Swapping side chains on a minibinder for a methyl-accepting transducer domain

The target was a methyl-accepting transducer domain-containing protein from Hyphomicrobiales.

Target sequence: MRKIEASSSEVANIISVIDEIAFQTNLLALNAGVEAARAGEAGKGFAVVAQEVRELAQRSAKAAKEIKDLIRNSSVEVGTGVKLVSDTGEALTTISQFIVTMNQHMDSIATSAKEQSIGLAEVNTAVNQMQFLRGSGNRRQARQ

Starting binder: DKRLRDAAKRIAADQLAGLERAERRVKKIERDDPDDPEVSPIGDDFIPQLRPLIRLLRRLLRL

The predicted pose of the binder on its target:
């Protein structure tokens, strides 16, 4: 992004110089045109040249303005893109934080599952002991 | 970016060509009628003012 902005600034400087030259050229042509008009018939050749130089200056200024406007529009688009990239980075950070939290929950779930498994094994053992004791008691009762 | 710089230099090249043409035409007018006191002062004022602009444009186009 900074590289693009530096390039736009370079072109903007070139355009600024062109625009200044067009302005000075226009003033020069205007002055020359006035002097040519004062000379009347003798100044007709200079009057034609002055008018052509003035038209050149005006054409150059218009073209320079068009490029200046394109640079300004491009700078706005770059600024919009920078904001969008920044917003995306923030979203990715939030997603990363969520993933970390999910891993912590998965670790807790895994621990709980292990404890449940141990508890179920203890229950199973106790159930087997009760069935054995019940069978043993039945043999003693069968006597008598 | 490169296209915009090329377009800017084309504008400068057009300015330079136009100013150089104007200088040549003024010098031709002065040469064709060197004794006219109404014509000579116009050229004498105009040409020195053109030269700095031409010089700046030539420098700009070298960049």

Every structure and binding effect I'll describe came from computer prediction, and none was measured.

Let's begin with L60→V, where the binder's leucine rested on target I14 and V17. It seems this variant was predicted to bind about as strongly as the starting design. Valine kept V17 and let go of I14, a contact that was apparently dispensable. Ties and losses were set aside, so the starting design remained the current lead.

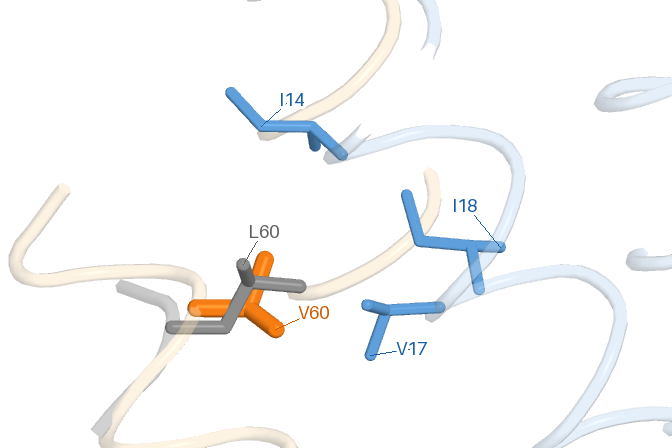
L60→V is shown near target I14, V17 and I18, with the old side chain gray, the new one orange and target residues blue. In every panel, a dashed line is a polar contact in that particular model; the text goes by what most predictions agree on, which may be fewer bonds.

Next came A8→W with Q15→I in the binder's first helix. The alanine sat against target I14 and I15, while the glutamine touched target S60 and hydrogen-bonded to the backbone of target I18. Binding-wise, the variant was predicted to be impaired. Tryptophan reached I18, but binder I11 and A12 lost it, and isoleucine could not make the hydrogen bond. Crowding or the missing bond could have been responsible.

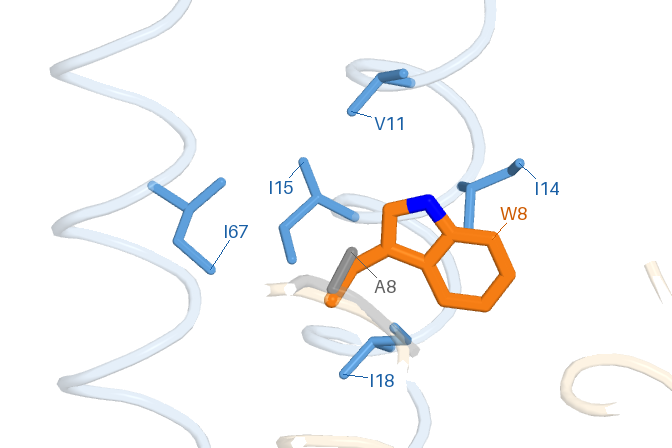
A8→W is shown with target I14, I15, I18 and I67.

A7→L enlarged a binder alanine that only grazed target I67. I'd call it neutral for predicted binding. Leucine did settle against I67, so an extra hydrophobic contact did not guarantee a gain.

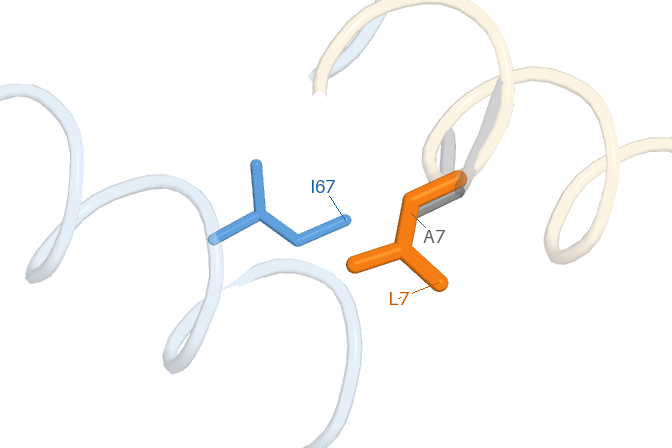
A7→L is shown beside target I67.

E30→D was paired with L57→F. The binder's glutamate brushed target F46, and its leucine leaned on target I21. This variant's predicted binding was far weaker than the current lead's. No reliable complex emerged, leaving no contacts to explain why.

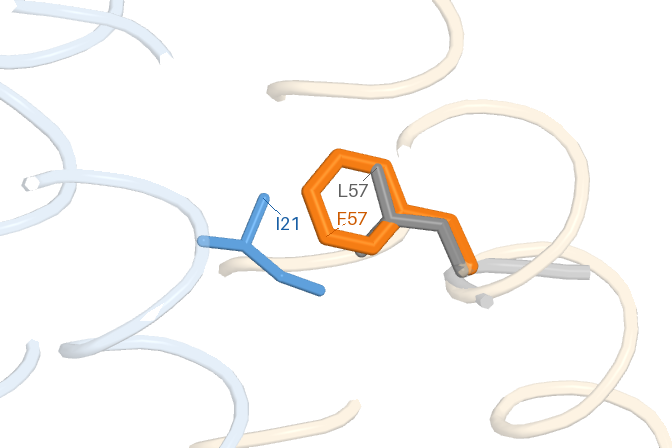
L57→F is shown near target I21, with the variant laid onto the earlier pose.

Then came I29→K with F46→M. Binder I29 lay on target G45 and F46, while the binder's own F46 met target L28, A32 and V49. Modelled binding was essentially unchanged. Lysine kept both contacts, presumably through its hydrocarbon stem, and methionine held only A32, suggesting some slack here.

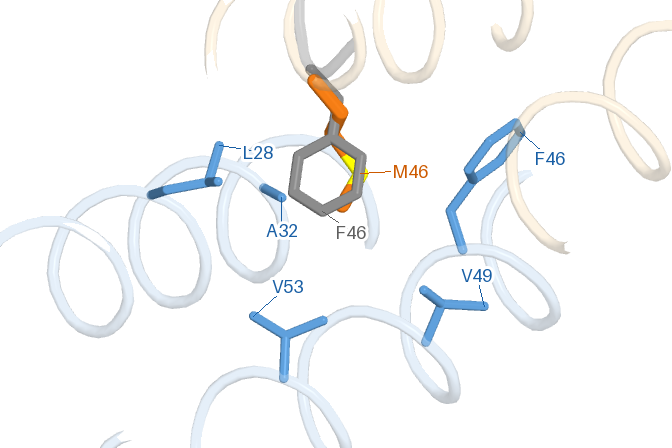
F46→M is shown with target L28, A32, V49 and V53.

Q15→M and L53→R replaced that hydrogen-bonding glutamine and a second-helix leucine lying across target I21, Q24 and T25. I'd call the pair a draw for predicted binding. Methionine spread over target I21, A22, T25, L56 and S60, while arginine gave up T25 and hydrogen-bonded to Q24. A gain and a loss may have cancelled, or both swaps may have been harmless.

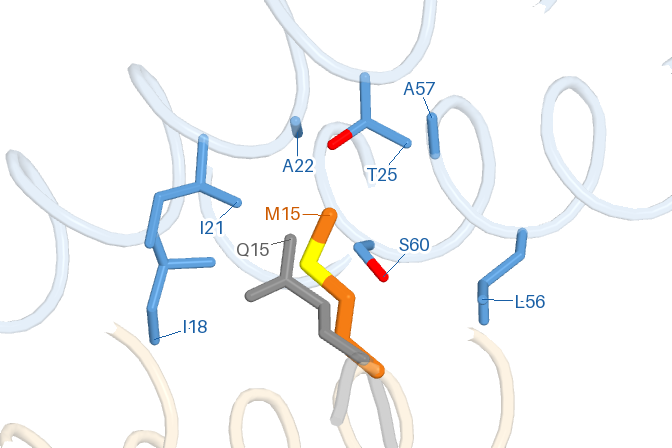
Q15→M is shown with target I21, A22, T25, L56 and S60.

D36→M changed a binder loop residue that scarcely reached target A42. The variant appeared to match the current lead in predicted binding. Methionine found no lasting partner, probably because it lay outside the interface.

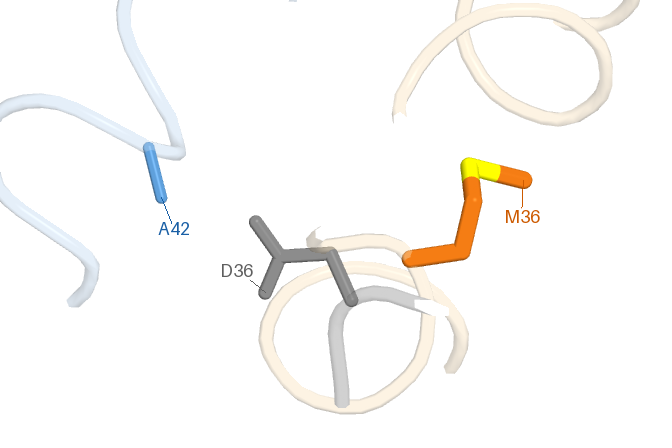
D36→M is shown near target A42.

A8→I came with Q49→L. The binder's alanine nestled against target I14 and I15, and its glutamine against target L28. Predicted binding was severely impaired, and the binder could not be placed with confidence. Both variants enlarging position 8 had now lost ground, hinting at limited room, though each carried a second swap.

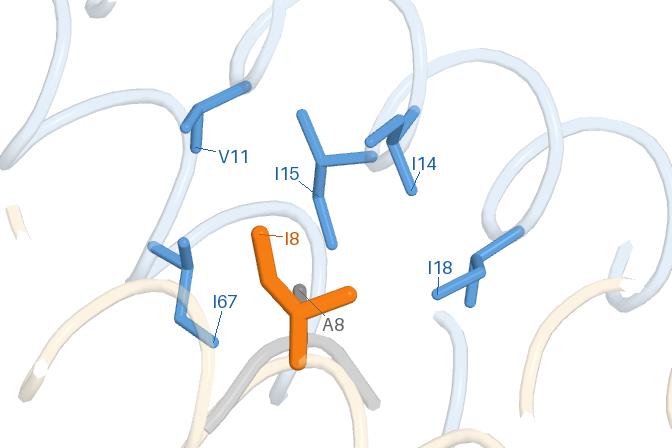
A8→I is shown with target I14, I15, I18 and I67.

I29→Y put a ring where the binder's isoleucine touched target G45 and F46. I'd call this neutral for modelled binding. Tyrosine retained only G45, and binder D45 no longer sat near the like-charged target E35. With lysine also tolerated, position 29 looked permissive.

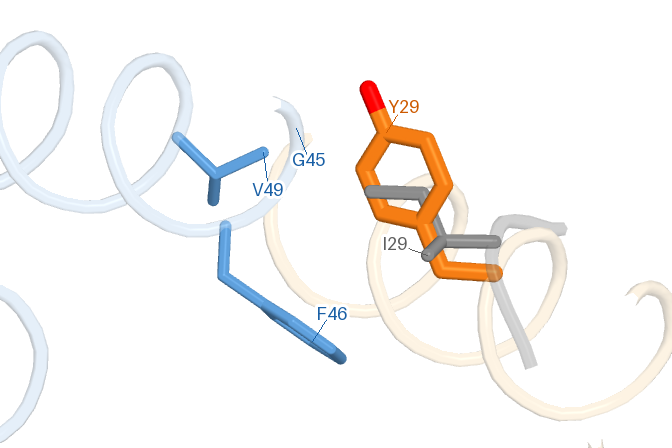
I29→Y is shown with target G45, F46 and V49.

R5→Q was combined with G18→A. The binder's arginine formed a salt bridge with target E10 and touched target V11, while its glycine skimmed target L56. This variant was predicted to bind less strongly than the current lead. The salt bridge vanished, and although alanine met L56, binder L19 lost it. The missing charge was a plausible cause, but so was the added methyl group.

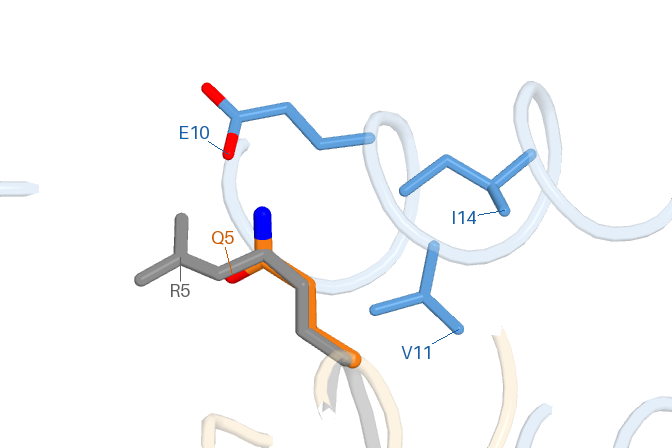
R5→Q is shown with target E10, V11 and I14.

L4→Y and L53→P replaced two binder leucines, the first on target V11 and L70, the second on target I21, Q24 and T25. Binding-wise, the prediction improved, and this variant became the current lead. Tyrosine added target I71 to its hydrophobic patch, while proline kept only T25. Farther off, binder V26 gained target V49 and binder F46 gained target A50. The larger ring may have helped, or proline may have reseated the second helix.

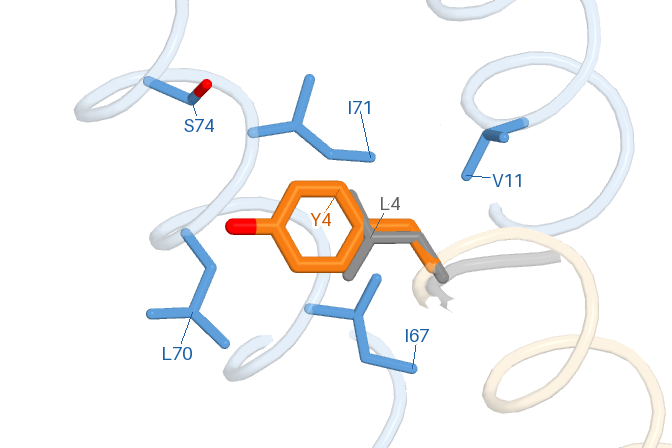
L4→Y is shown with target V11, I67, L70 and I71.

On that background, L56→Q changed a binder leucine that hardly touched target I21. I'd call it a winner for predicted binding, and it joined the current lead. Glutamine lay against target V17 and I21 and hydrogen-bonded to target E20, while binder K9 picked up target I14. A polar tip on a flexible stem probably suited this border between greasy and charged surface.

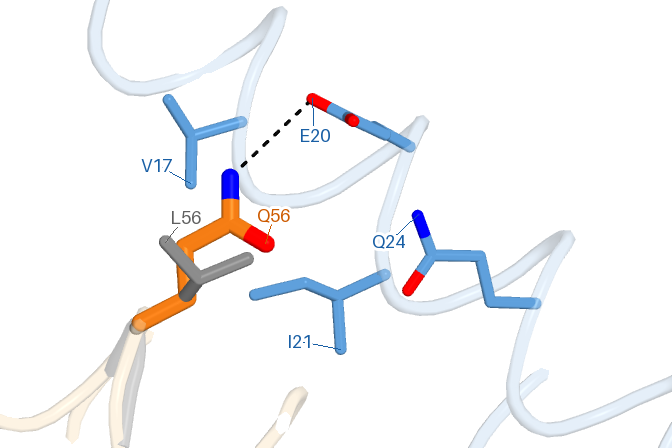
L56→Q is shown with target V17, E20, I21 and Q24.

P53→R replaced the binder proline resting on target T25. It seems this variant bound less strongly than the current lead in the prediction. Arginine touched target I21 and hydrogen-bonded to target Q24, but binder Q15, L19 and V26 lost target I21, T25 and V49, respectively. I would infer that proline let the first helix sit better in this background.

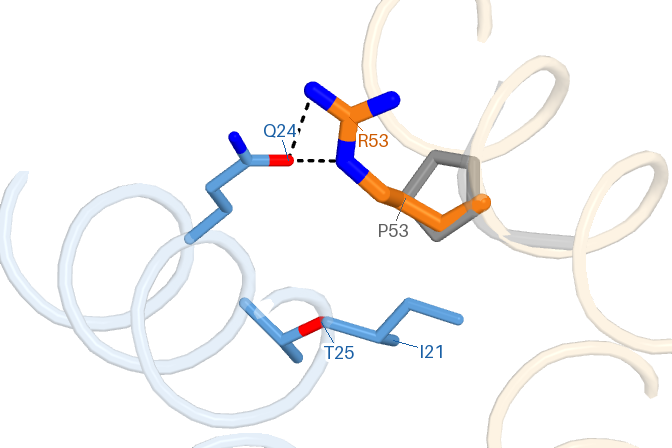
P53→R is shown with target I21, Q24 and T25.

I11→W came with A12→V. Binder I11 sat among target I18, S60, A63 and I67, and binder A12 touched target I18. Predicted binding fell sharply, with no trustworthy arrangement of the two chains. Extra bulk may have overfilled a snug site, though I can't say which swap mattered.

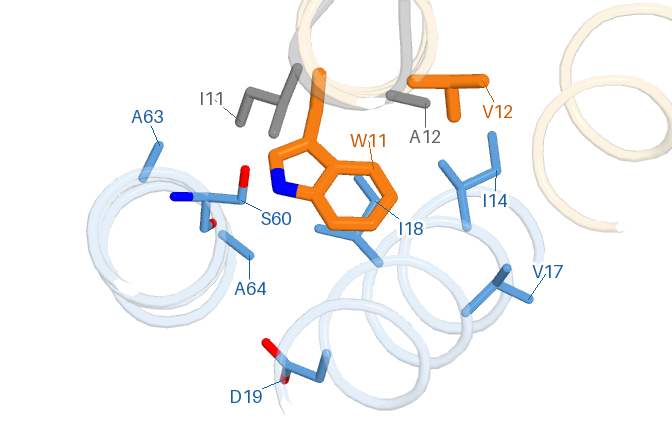
I11→W and A12→V are shown near target I18, S60 and A63, with the variant laid onto the earlier pose.

P53→K and L60→F changed the binder's proline on target T25 and its leucine on target I14 and V17. I'd call this pair a heavy loser for predicted binding. Lysine touched only target Q24. Phenylalanine kept leucine's partners, but binder R5 lost target E10 and V11, and binder K9 lost target I14. Losing proline may again have hurt, or the ring may have nudged the first helix away.

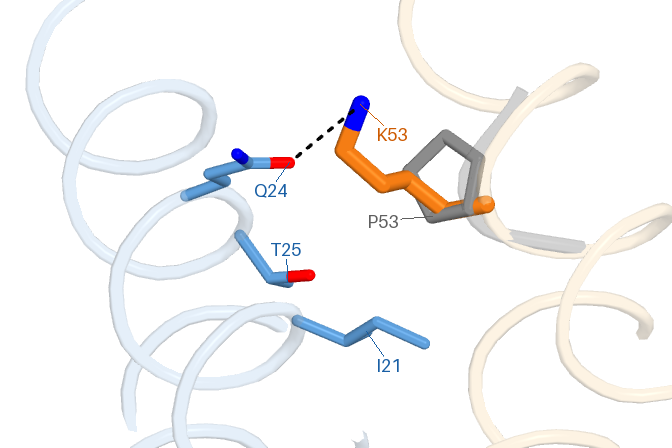
P53→K is shown with target I21, Q24 and T25.

L19→W was paired with F46→Y. Binder L19 touched target T25 and L56, and binder F46 lay against target L28, A32, V49 and A50. The variant was expected to bind far less strongly than the current lead, and it yielded no dependable complex. Tryptophan's size or a buried tyrosine hydroxyl might have been to blame.

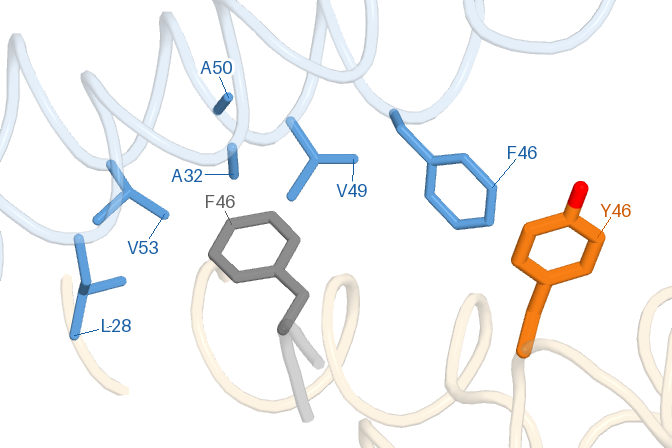
F46→Y is shown near target L28, A32, V49 and A50, with the variant laid onto the earlier pose.

V26→P replaced a first-helix valine touching target F46 and V49. Binding-wise, it was impaired in the model. Proline made no stable contact, and binder F46 slid from target V49 and A50 to target F46 and V53. Proline lacks the backbone hydrogen a helix normally uses, so here it may have distorted the binder as well as removing useful packing.

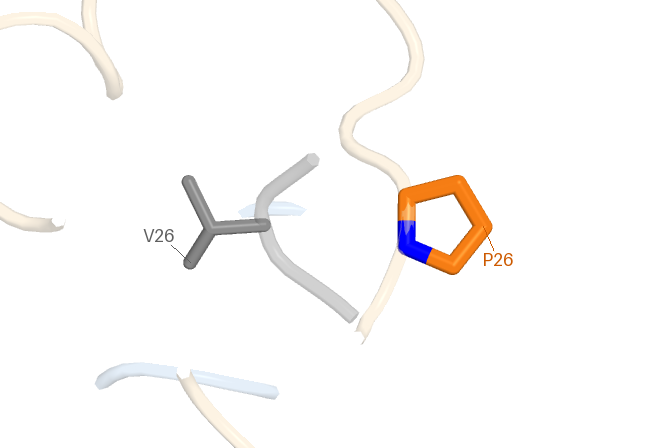
V26→P is shown with the old binder laid onto the new pose and no target residue near enough to draw.

A22→M came with L50→E. The binder's alanine grazed target V49 and V53, and its leucine grazed target L28. I'd call this a major loss for predicted binding. Without a credible complex I can only guess that bulk, or a charge beside hydrophobic surface, was unwelcome.

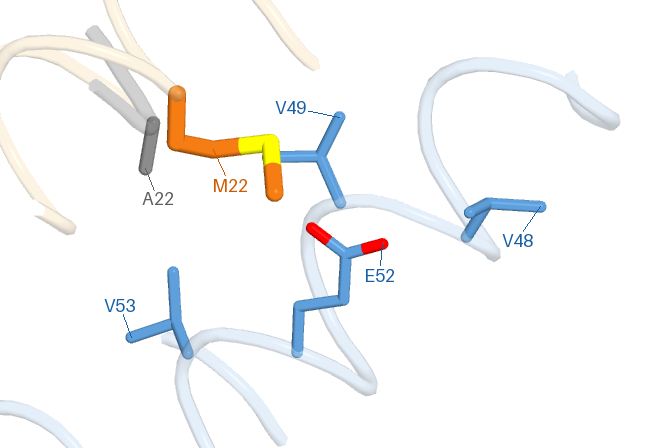
A22→M is shown near target V49, E52 and V53, with the variant laid onto the earlier pose.

D1→S was combined with Q15→F. The binder's aspartate brushed target S7 and V11, while its glutamine touched target I21 and S60 and bonded to the backbone of target I18. This variant was predicted to bind more strongly than the current lead, and both swaps were kept. Serine hydrogen-bonded to S7, and phenylalanine covered target I21, A22, T25, L56, A57 and S60. A flat ring may have filled this mostly nonpolar patch well, but methionine had reached much of it in a variant that only tied, and serine could share the credit.

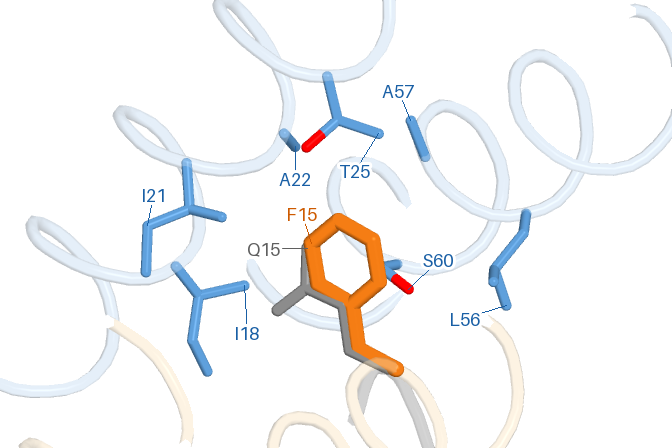
Q15→F is shown with target I21, A22, T25, L56, A57 and S60.

That was the best design overall. Carrying D1→S, L4→Y, Q15→F, L53→P and L56→Q, it had a confidently modelled interface and far better predicted binding than the start.

Final binder: SKRYRDAAKRIAADFLAGLERAERRVKKIERDDPDDPEVSPIGDDFIPQLRPPIRQLRRLLRL

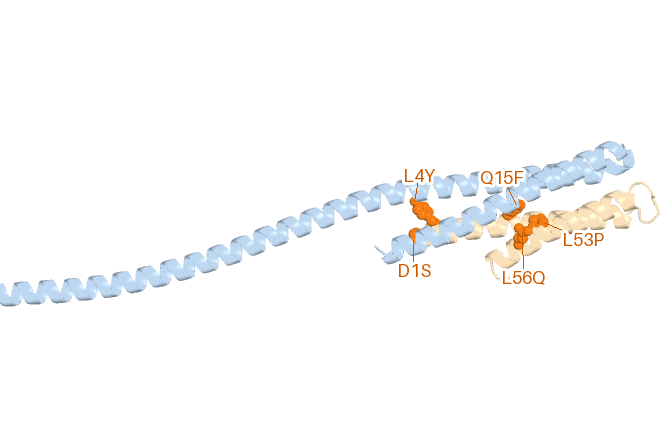
The whole final complex shows the target in pale blue and the binder in pale orange, with changed side chains as orange spheres.

So what did this target want? The predictions favored hydrophobic packing along its helices. That meant binder Y4 on target V11, L70 and I71, binder I11 between target I18 and I67, and binder F15 between target I21 and L56. Binder V26 and F46 covered the region around target V49, and binder L57 and L60 lay on target I21 and V17. Small residues at binder positions 8 and 12 seemed to suit the close approach to target I14 and I18.

Toward the edges, the favored binder had S1 and R5 near target S7 and E10, and Q56 beside target I21, although that glutamine's bond to target E20 was absent from the final model. The clearest preferences, from single swaps, were glutamine over leucine at binder position 56, proline over arginine at 53, and valine over proline at 26. Binder positions 7, 29 and 36 tolerated change. More tentatively, since these swaps came in pairs, the predictions argued against extra bulk at binder positions 8, 11, 12, 19, 22, 57 and 60, a charge at 50, and losing the arginine at 5.